How do you grip a surface that carries both charges at once? The patch in question belongs to a thioredoxin domain-containing protein from Dictyosteliales, and arginines and lysines share it with aspartates and glutamates. Each charge can anchor a binder residue of opposite sign and repel one of like sign. Between them lies a stretch of loop with little charge, where shape and greasy contact should matter more.

The binder is an antibody Fv, a heavy and a light chain. Residues are numbered straight along each chain as shown, not by an antibody scheme. Everything here, structures and outcomes alike, is computed by structure prediction; nothing has been measured, and whether any of these designs really binds is unknown.

Target: MGLVKKIIVTSPTEFSSAIKEATSLSKVVFVSFISSLDKATCSLWCRDCQISEPVVNEAVEKSNKDIYLVECQIEREGYKGNPDHPYRTDPNIKLTAIPTLFVWTKEQNRLVEEDCADLEKVNKLIDGAF

Starting binder: VH: QVQLQESGPGLVAPSQSLSITCTVSGFSLTDYKVNWVRQPPGKGLEWLGMIKPDGSTSYNSALKSRLSISKDNSKSQVFLKMNSLHTDDTARYYCARSIDNINDYWGQGTTLTVSS VL: DIVLTQSPASLSASVGETVTITCRASGNAYPDLAWYQQKQGKSPQLLVYSADLLADGVPSRFSGSGSGTQYSLKINSLQPEDFGSYYCQHLLSSPQTFGGGTKLEIK

Predicted complex (target, then binder):
């Protein structure tokens, strides 16, 4: 009940192993794409991610479901403005914006940008995964 | 290779409606947002609205009641529709590709003149 | 909605000089602030995005800086082709707003 495990991915090269670990633990795995911390400001470099993070955290922590989460943190340099970023070109991800939240293997039913800051939509995504 | 091109009627009477088409090539509308921006003669740039890969839209609040943005992914076209035109809507209209809310490629623009 | 105030509205400078154009936001705009150059009769062209990242093909004499409510575009060693108008833009998913523009004239 609530957040059982969060696997943090700091590089796209770690994604496959993180997903393999999470799926070995649960049939239902959530995947989140958010910005990393900007060291200069000590805050997430993406403003939409700053807004959505507390909402997603609340939904995950207060859920009556067992939540397994792979959280992919994205550095601003190498991502911003780069259509060739591995998360954008990966056919199982096809990232278009951050924040993005979806259920692994159900990637087409995703929350993107301001939708990730809507508690009702996040709760619906969580509940619909089970 | 990335190209955007606007086409529109050029001249329209006041109170009429218009549609401007943005035809894109070199990228997919399922991967990128498209913004609409206008520039009245001798004035600055004004954002009108955008359409996202999933088809959702947002608009400049001052113009929202008169604007509609839509697209046809298979034809690589984005449409700007505007109702109840006034002479103040005379401007050059641009579409621009957006990645991460950055307008990295712009069309050459099409001029709309609203006059009797 | 974030309002952007550019200054100066117009600027005259000689080739070889360094100029700075500023953009003040009515609220925190970091990092979603971009700069565009528009030469007369042409479409805007992206110069800087995410406050301080240079677009592809933009000469290194251009640089952006700033955070919070204060942003600057600096042009080192001004060249004749830098003549034109410059706009800042706040790039949130909605709404997006432009500054009023700065016209740079080469003397």
């Amino acid at each position: 009940m609530g957040l059982v495990k969060k696997i943090i991915v700091t590089s796209p090269t770690e994604f496959s192993s993180a997903i393999k670990e999470a799926t070995s633990l649960s049939k239902v795995v959530f995947v989140s794409f958010i910005s990393s911390l900007d060291k200069a400001t000590c805050s997430l470099w993406c403003r939409d991610c700053q807004i959505s993070e507390p909402v997603v955290n609340e939904a995950v922590e207060k859920s009556n479901k067992d939540i397994y989460l792979v959280e992919c943190q994205i550095e601003r340099e190498g991502y911003k403005g780069n259509p060739d970023h591995p998360y954008r070109t990966d056919p199982n991800i096809k990232l278009t914006a951050i924040p993005t939240l979806f259920v692994w293997t159900k990637e087409q039913n995703r929350l993107v940008e301001e939708d990730c800051a809507d508690l009702e939509k996040v709760n619906k995504l969580i509940d619909g995964a089970f | 290779q990335v190209q955007l091109q606007e086409s529109g009627p050029g001249l329209v009477a006041p109170s009429q409606s218009l549609s401007i088409t943005c035809t894109v090539s070199g990228f997919s509308l399922t991967d990128y947002k498209v913004n609409w921006v206008r520039q009245p003669p001798g004035k600055g740039l004004e954002w009108l609205g955008m359409i996202k890969p999933d088809g959702s839209t947002s608009y400049n609040s001052a113009l929202k009641s008169r604007l509609s943005i839509s697209k046809d992914n298979s034809k690589s076209q984005v449409f700007l529709k505007m109702n109840s035109l006034h002479t103040d809507d005379t401007a050059r209209y641009y579409c621009a590709r957006s990645i991460d809310n950055i307008n990295d490629y712009w069309g050459q623009g099409t001029t709309l003149t609203v006059s009797s | 909605d974030i309002v952007l105030t550019q200054s100066p509205a117009s600027l005259s400078a000689s080739v070889g000089e360094t100029v700075t154009i500023t953009c003040r936001a009515s609220g925190n705009a970091y990092p979603d602030l971009a700069w565009y150059q528009q030469k007369q009769g042409k479409s805007p062209q992206l110069l800087v995005y995410s406050a301080d990242l240079l677009a592809d093909g933009v000469p290194s004499r251009f640089s952006g800086s700033g955070s919070g409510t204060q942003y600057s575009l600096k042009i080192n060693s001004l060249q004749p082709e830098d003549f034109g108008s410059y706009y800042c833009q706040h790039l949130l998913s909605s709404p997006q707003t432009f500054g009023g523009g700065t016209k740079l004239e080469i003397k």

On the target, the basic residues are R47, R76, K80, R88, K94 and K121, and the acidic ones are D48, E113, E114 and D115. The quieter loop runs through G81, N82 and P83. The starting binder has no predicted pose firm enough to trust, so at first there are no contacts to read.

The first design makes one swap, heavy Y32S, in CDR-H1. It trades a large aromatic side chain for a small polar one. Affinity annotation (heavy Y32S): a predicted decline from the running best, which stays as the starting binder. Neither version has a trustworthy pose, so the contacts can't explain the result. Losing the ring's surface is a possible reason, no more.

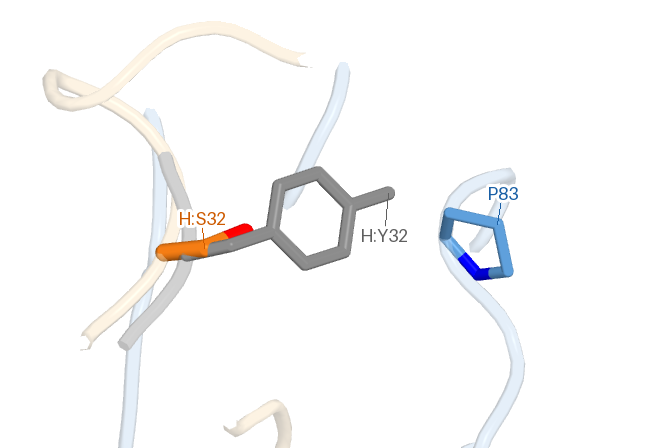
Heavy Y32S near target P83, with the old side chain in gray, the new one in orange and the target in blue. Only one of the repeated predictions is pictured each time, with dashes for its possible hydrogen bonds; the description keeps to bonds found in a majority of the models.

The next design combines three swaps: heavy I99V in CDR-H3, light Y30F in CDR-L1 and light L53V in CDR-L2. All are conservative. Two shorten a greasy side chain, and one strips a hydroxyl from a ring. In terms of binding, the trio is predicted to be a step backward from the running best, and none of it is kept. There is still no reliable pose, and nothing here says which swap is to blame.

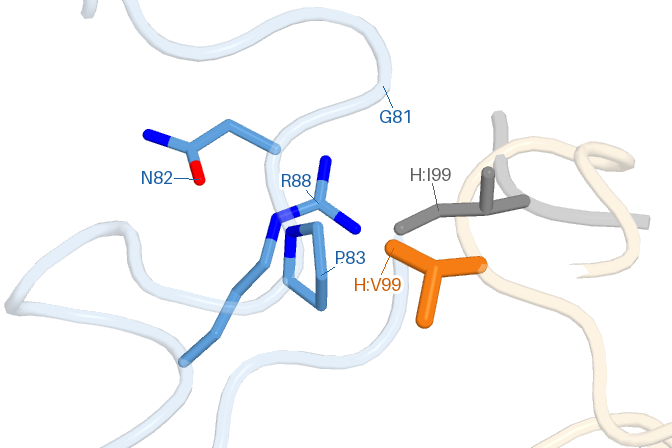
Heavy I99V near target G81, N82, P83 and R88.

Heavy S56K, in CDR-H2, replaces a small neutral side chain with a long, positively charged one. Should the binder carry heavy S56K, its affinity for the target is predicted to rise, and the swap is carried forward. The pose now becomes readable: K56 forms a salt bridge with the target's D115, though it also sits near K121, a like charge. The likely reason for the gain is the new attraction to the acid, which seems to outweigh that repulsion.

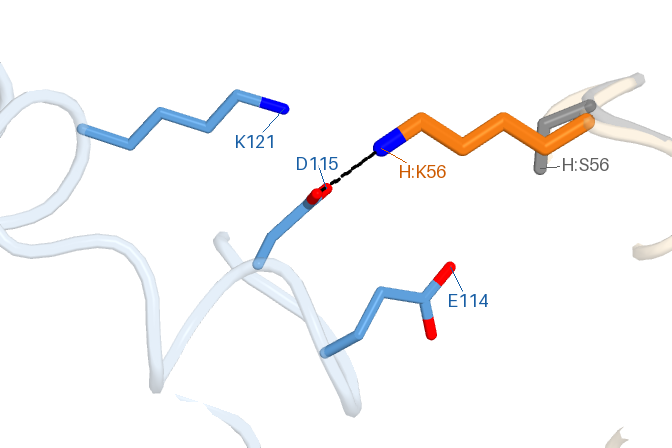
Heavy S56K near target E114, D115 and K121.

Heavy T30L, in CDR-H1, exchanges a small polar residue for a larger greasy one. In the running best, T30 only grazes the target's T96. Introduce heavy T30L and what you get is no predicted shift in binding, so T30 stays. L30 makes the same glancing contact, which suggests that this position sits too far out to matter much.

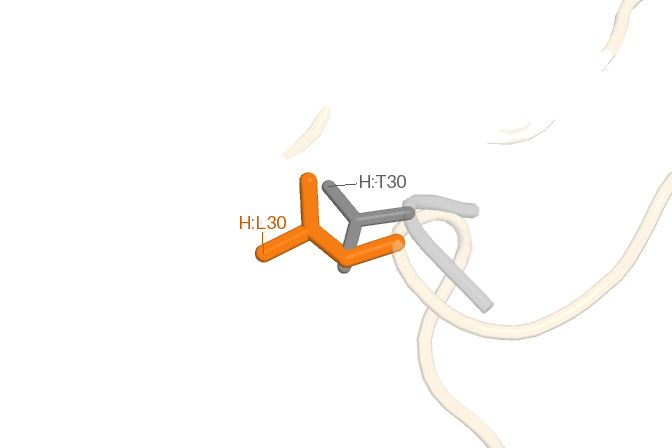
Heavy T30L, with no target residue close enough to be drawn.

Another design makes three heavy-chain swaps: D31P in CDR-H1, K56R in CDR-H2 and I102T in CDR-H3. Before them, D31 lightly touches the target's K94 and T96, K56 bridges to D115, and I102 rests against K80. Here's what the set does to this binder: it is predicted to keep affinity about unchanged, and the running best stands. R56 keeps the bridge to D115 and the nearness to K121, as expected from a side chain of the same charge. P31 loses its touch on K94, and T102 loses K80, while the light chain's Y30 gains a hydrogen bond to the target's D38. Gains and losses may cancel, but the separate effects can't be told apart.

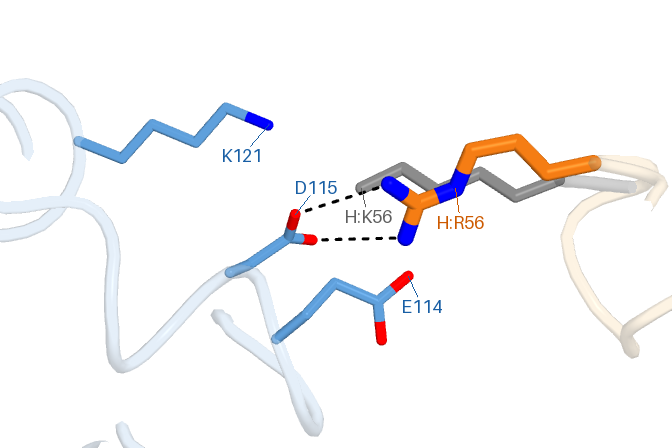
Heavy K56R near target E114, D115 and K121.

Heavy K56G, D100N and I102Y come together in the next design. K56 holds its salt bridge to D115. D100, in CDR-H3, lies against K80, hydrogen-bonds to the backbone of G81 and forms a salt bridge with R88. I102 rests on K80. Binding of this binder to the target, given all three swaps, is predicted to drop sharply, and none is kept. The confident pose disappears too. Two of the swaps remove charges that were paired with the target, a plausible cause, but the design can't say how much each one contributes.

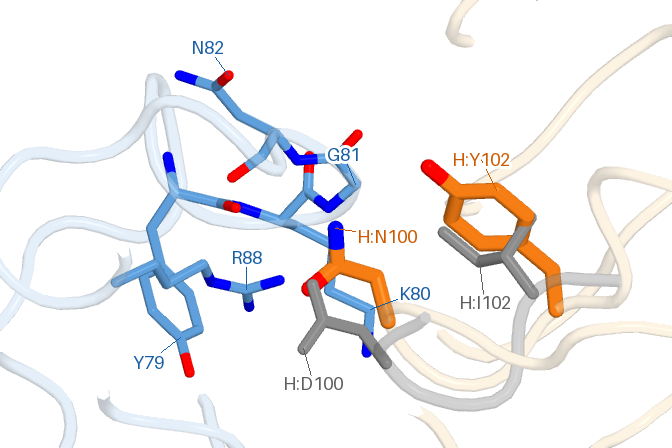
Heavy D100N and I102Y, laid onto the earlier design's pose, near target Y79, K80, G81, N82 and R88.

Heavy I102H puts a polar ring where I102 rests against the target's K80. Affinity annotation (heavy I102H): no predicted departure from the running best, which keeps its isoleucine. H102 leaves K80 and just brushes G81. Meanwhile the light chain shifts its grip: Y49 reaches the backbone of K80 and lies against G81, and S93 hydrogen-bonds to D48. Those new contacts may make up for the lost one.

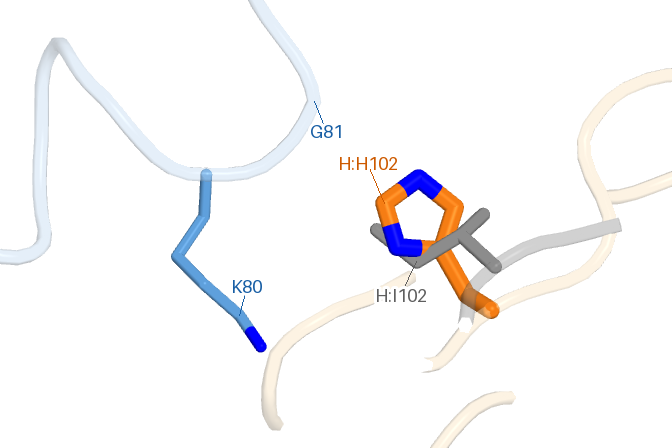
Heavy I102H near target K80 and G81.

Heavy Y32L returns to the CDR-H1 position of the first design, this time with a pose to read. Y32 lightly touches the target's P83, and leucine is greasy but has no ring. In terms of binding, heavy Y32L is predicted to be a step backward from the running best, so Y32 stays. L32 has no steady contact with the target. Together with the serine result, this hints that the position favors an aromatic ring, a shape that often sits well against proline.

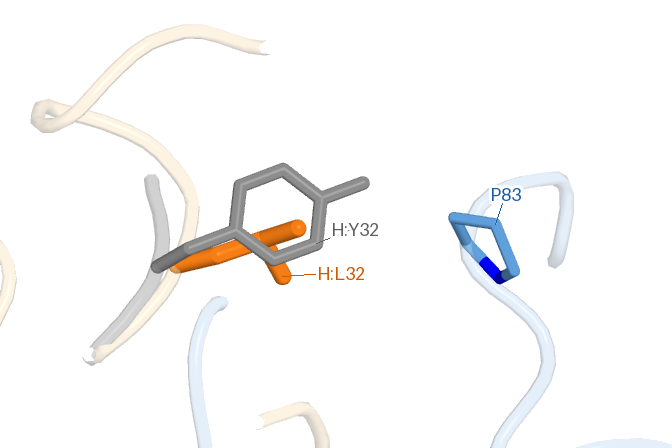
Heavy Y32L near target P83.

Heavy I99E places a negative charge in CDR-H3 where I99 lies against the target's G81, P83 and R88. Should the binder carry heavy I99E, its affinity for the target is predicted to fall a long way, and I99 is retained. The confident pose is lost as well. A likely reason is the cost of pushing a charged group into a mostly uncharged pocket; nearby R88 evidently doesn't make up for it.

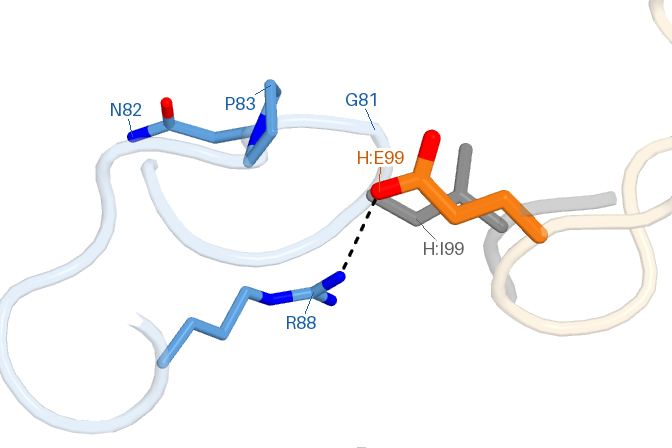
Heavy I99E near target G81, N82, P83 and R88.

Light L91E, in CDR-L3, also swaps a greasy side chain for an acid, but L91 has no steady contact with the target to lose. Introduce light L91E and what you get is a large predicted improvement in binding, and the swap is carried forward. E91 forms a salt bridge with the target's K80. The inference is simple: an idle side chain beside a lysine becomes an anchor once it carries the opposite charge.

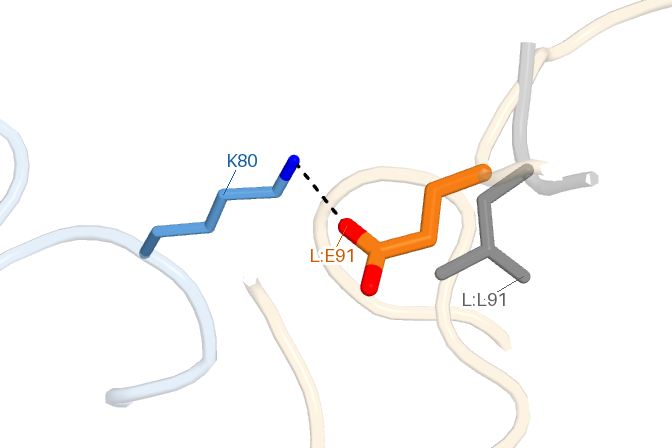
Light L91E near target K80.

Light L53V, in CDR-L2, appeared earlier as part of a trio and is now tried alone. L53 makes no steady contact with the target. Here's what light L53V does to this binder: it is predicted to keep affinity unchanged, and L53 stays. V53 makes no steady contact either, so a small trim here probably has little to act on.

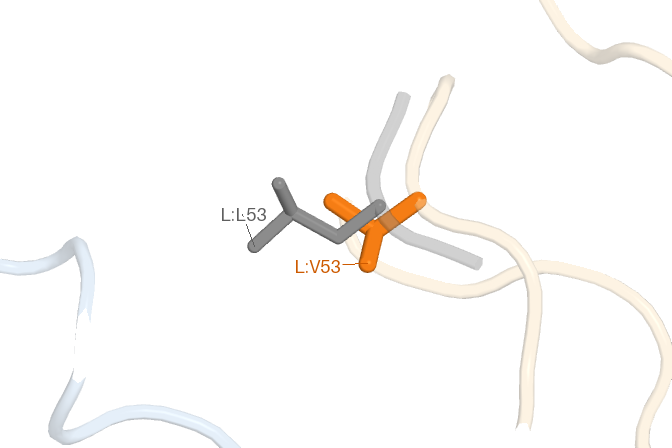
Light L53V, with no target residue close enough to be drawn.

Three swaps arrive together next: heavy Y32F, heavy I99V and light A29I. Y32 grazes the target's P83, I99 lies against G81, N82, P83 and R88, and light A29 in CDR-L1 touches nothing steadily. Binding of this binder to the target, given the three, is predicted to rise, and all are carried forward. F32 now sits firmly against P83, V99 keeps only G81, and I29 just reaches R47. Elsewhere, heavy D31 bridges to K94, while light D32 and E91 both bridge to R76; a backbone hydrogen bond from light S50 to R76 is lost. The added salt bridges are a reasonable explanation, but no single swap can claim the gain.

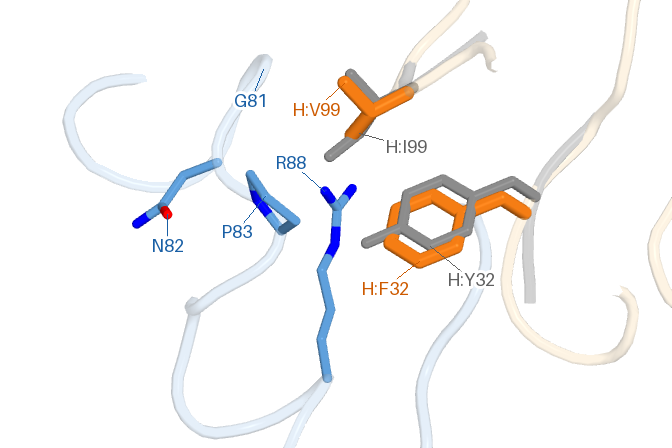
Heavy Y32F and I99V near target G81, N82, P83 and R88.

Heavy I102F puts a bulky aromatic ring where I102 rests on the target's K80. Affinity annotation (heavy I102F): a large predicted decline from the running best, so isoleucine remains. F102 actually touches more, meeting both K80 and G81. But light D32 and E91 lose their salt bridges to R76, and E91 no longer lies against K80. The larger ring may be disturbing the light chain's charged contacts, which would cost more than its own surface earns.

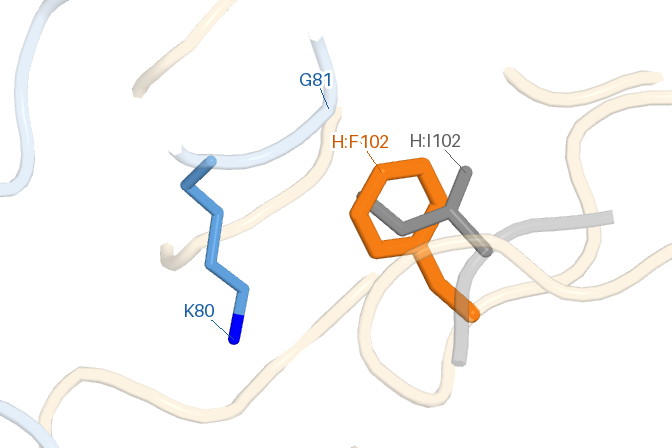
Heavy I102F near target K80 and G81.

Heavy D100N is now tried alone. D100 touches K80 with both backbone and side chain, hydrogen-bonds to the backbone of G81 and bridges to R88. Asparagine is almost the same size but neutral. In terms of binding, heavy D100N is predicted to be a large step backward from the running best, and D100 stays. N100 still lies against K80 and keeps its bond to G81, but it has only a hydrogen bond to R88 in place of the salt bridge, and the backbone bond to K80 is gone. With size nearly constant, the missing charge is the likeliest reason.

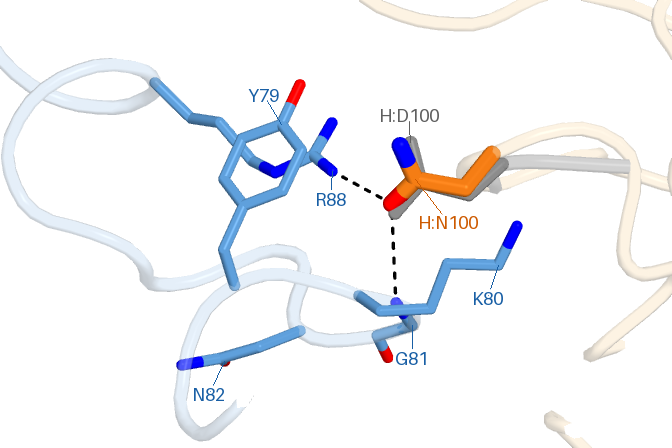
Heavy D100N near target Y79, K80, G81, N82 and R88.

Light Y49H changes a framework residue whose ring skims the target's K80. Should the binder carry light Y49H, its affinity for the target is predicted to hold steady, and tyrosine is kept. H49 skims K80 in the same way, so the swap probably alters little that the target can feel.

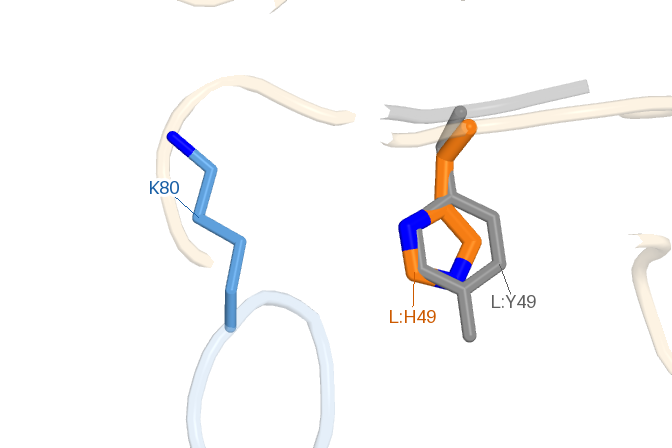
Light Y49H near target K80.

Heavy K52V, in CDR-H2, removes a positive charge that bridges to the target's E113 and E114. Introduce heavy K52V and what you get is a large predicted decline in binding, so K52 stays. V52 has no steady contact. Heavy P53 also leaves T96, and I102 leaves K80, while light S50 and D52 pick up contacts around R76 and K80. Those don't seem to compensate for two acids left without their lysine.

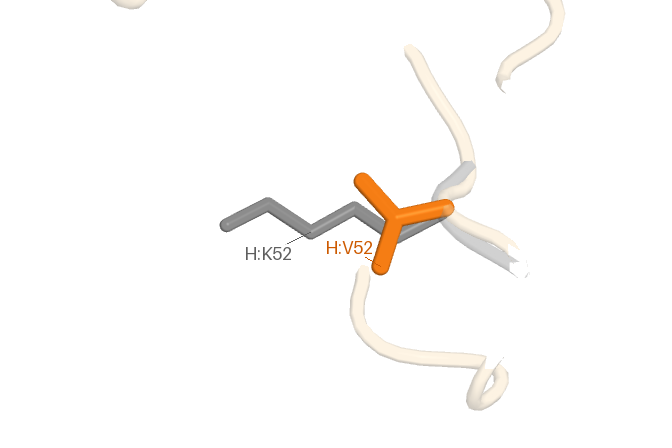
Heavy K52V, with the old binder laid onto the new pose and no target residue close enough to be drawn.

The overall best is therefore the design carrying heavy S56K, Y32F and I99V with light L91E and A29I. It is predicted to be far better than the starting binder, with a confident interface.

Final binder: VH: QVQLQESGPGLVAPSQSLSITCTVSGFSLTDFKVNWVRQPPGKGLEWLGMIKPDGKTSYNSALKSRLSISKDNSKSQVFLKMNSLHTDDTARYYCARSVDNINDYWGQGTTLTVSS VL: DIVLTQSPASLSASVGETVTITCRASGNIYPDLAWYQQKQGKSPQLLVYSADLLADGVPSRFSGSGSGTQYSLKINSLQPEDFGSYYCQHELSSPQTFGGGTKLEIK

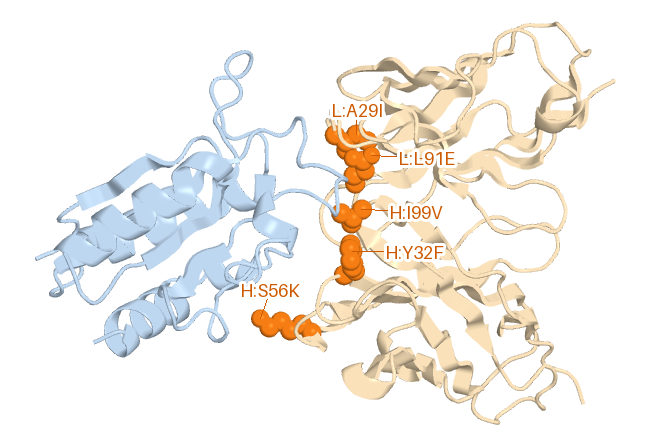
The whole complex, with the target in pale blue, the binder in pale orange and the side chains that differ from the start as orange spheres.

What does this target want from a binder? Above all, the predictions favor charges matched by location. Heavy positions 52 and 56 face the acidic stretch E113 to D115 and call for positive side chains. Lysine serves at both, and arginine at 56 keeps the same bridge, though it was only tried in company. Heavy 100 and light 91 face the basic residues R76, K80 and R88 and call for acids. At heavy 100, even a neutral look-alike is predicted to cost a great deal.

The quieter loop asks for something else. Heavy 32 favors an aromatic ring against P83, since serine and leucine both fare worse; phenylalanine looks suitable, but its own share of the gain is unproven. Heavy 99 wants a modest greasy side chain and not an acid, with isoleucine against valine unsettled. At heavy 102, isoleucine is the safe choice. Histidine was tolerated before light E91 was in place, but phenylalanine is predicted to do serious harm after it.

Heavy D31 and K33 and light D32 also form salt bridges in the final model, so they are worth preserving, although no swap tested K33 or light D32. Heavy D54 sits near D115, a like charge that remains an open question. Heavy 30 and light 49 and 53 seem to matter little. The things to avoid are neutralizing a paired charge, burying a new one against G81 and P83, and adding bulk that may loosen the light chain's hold on R76.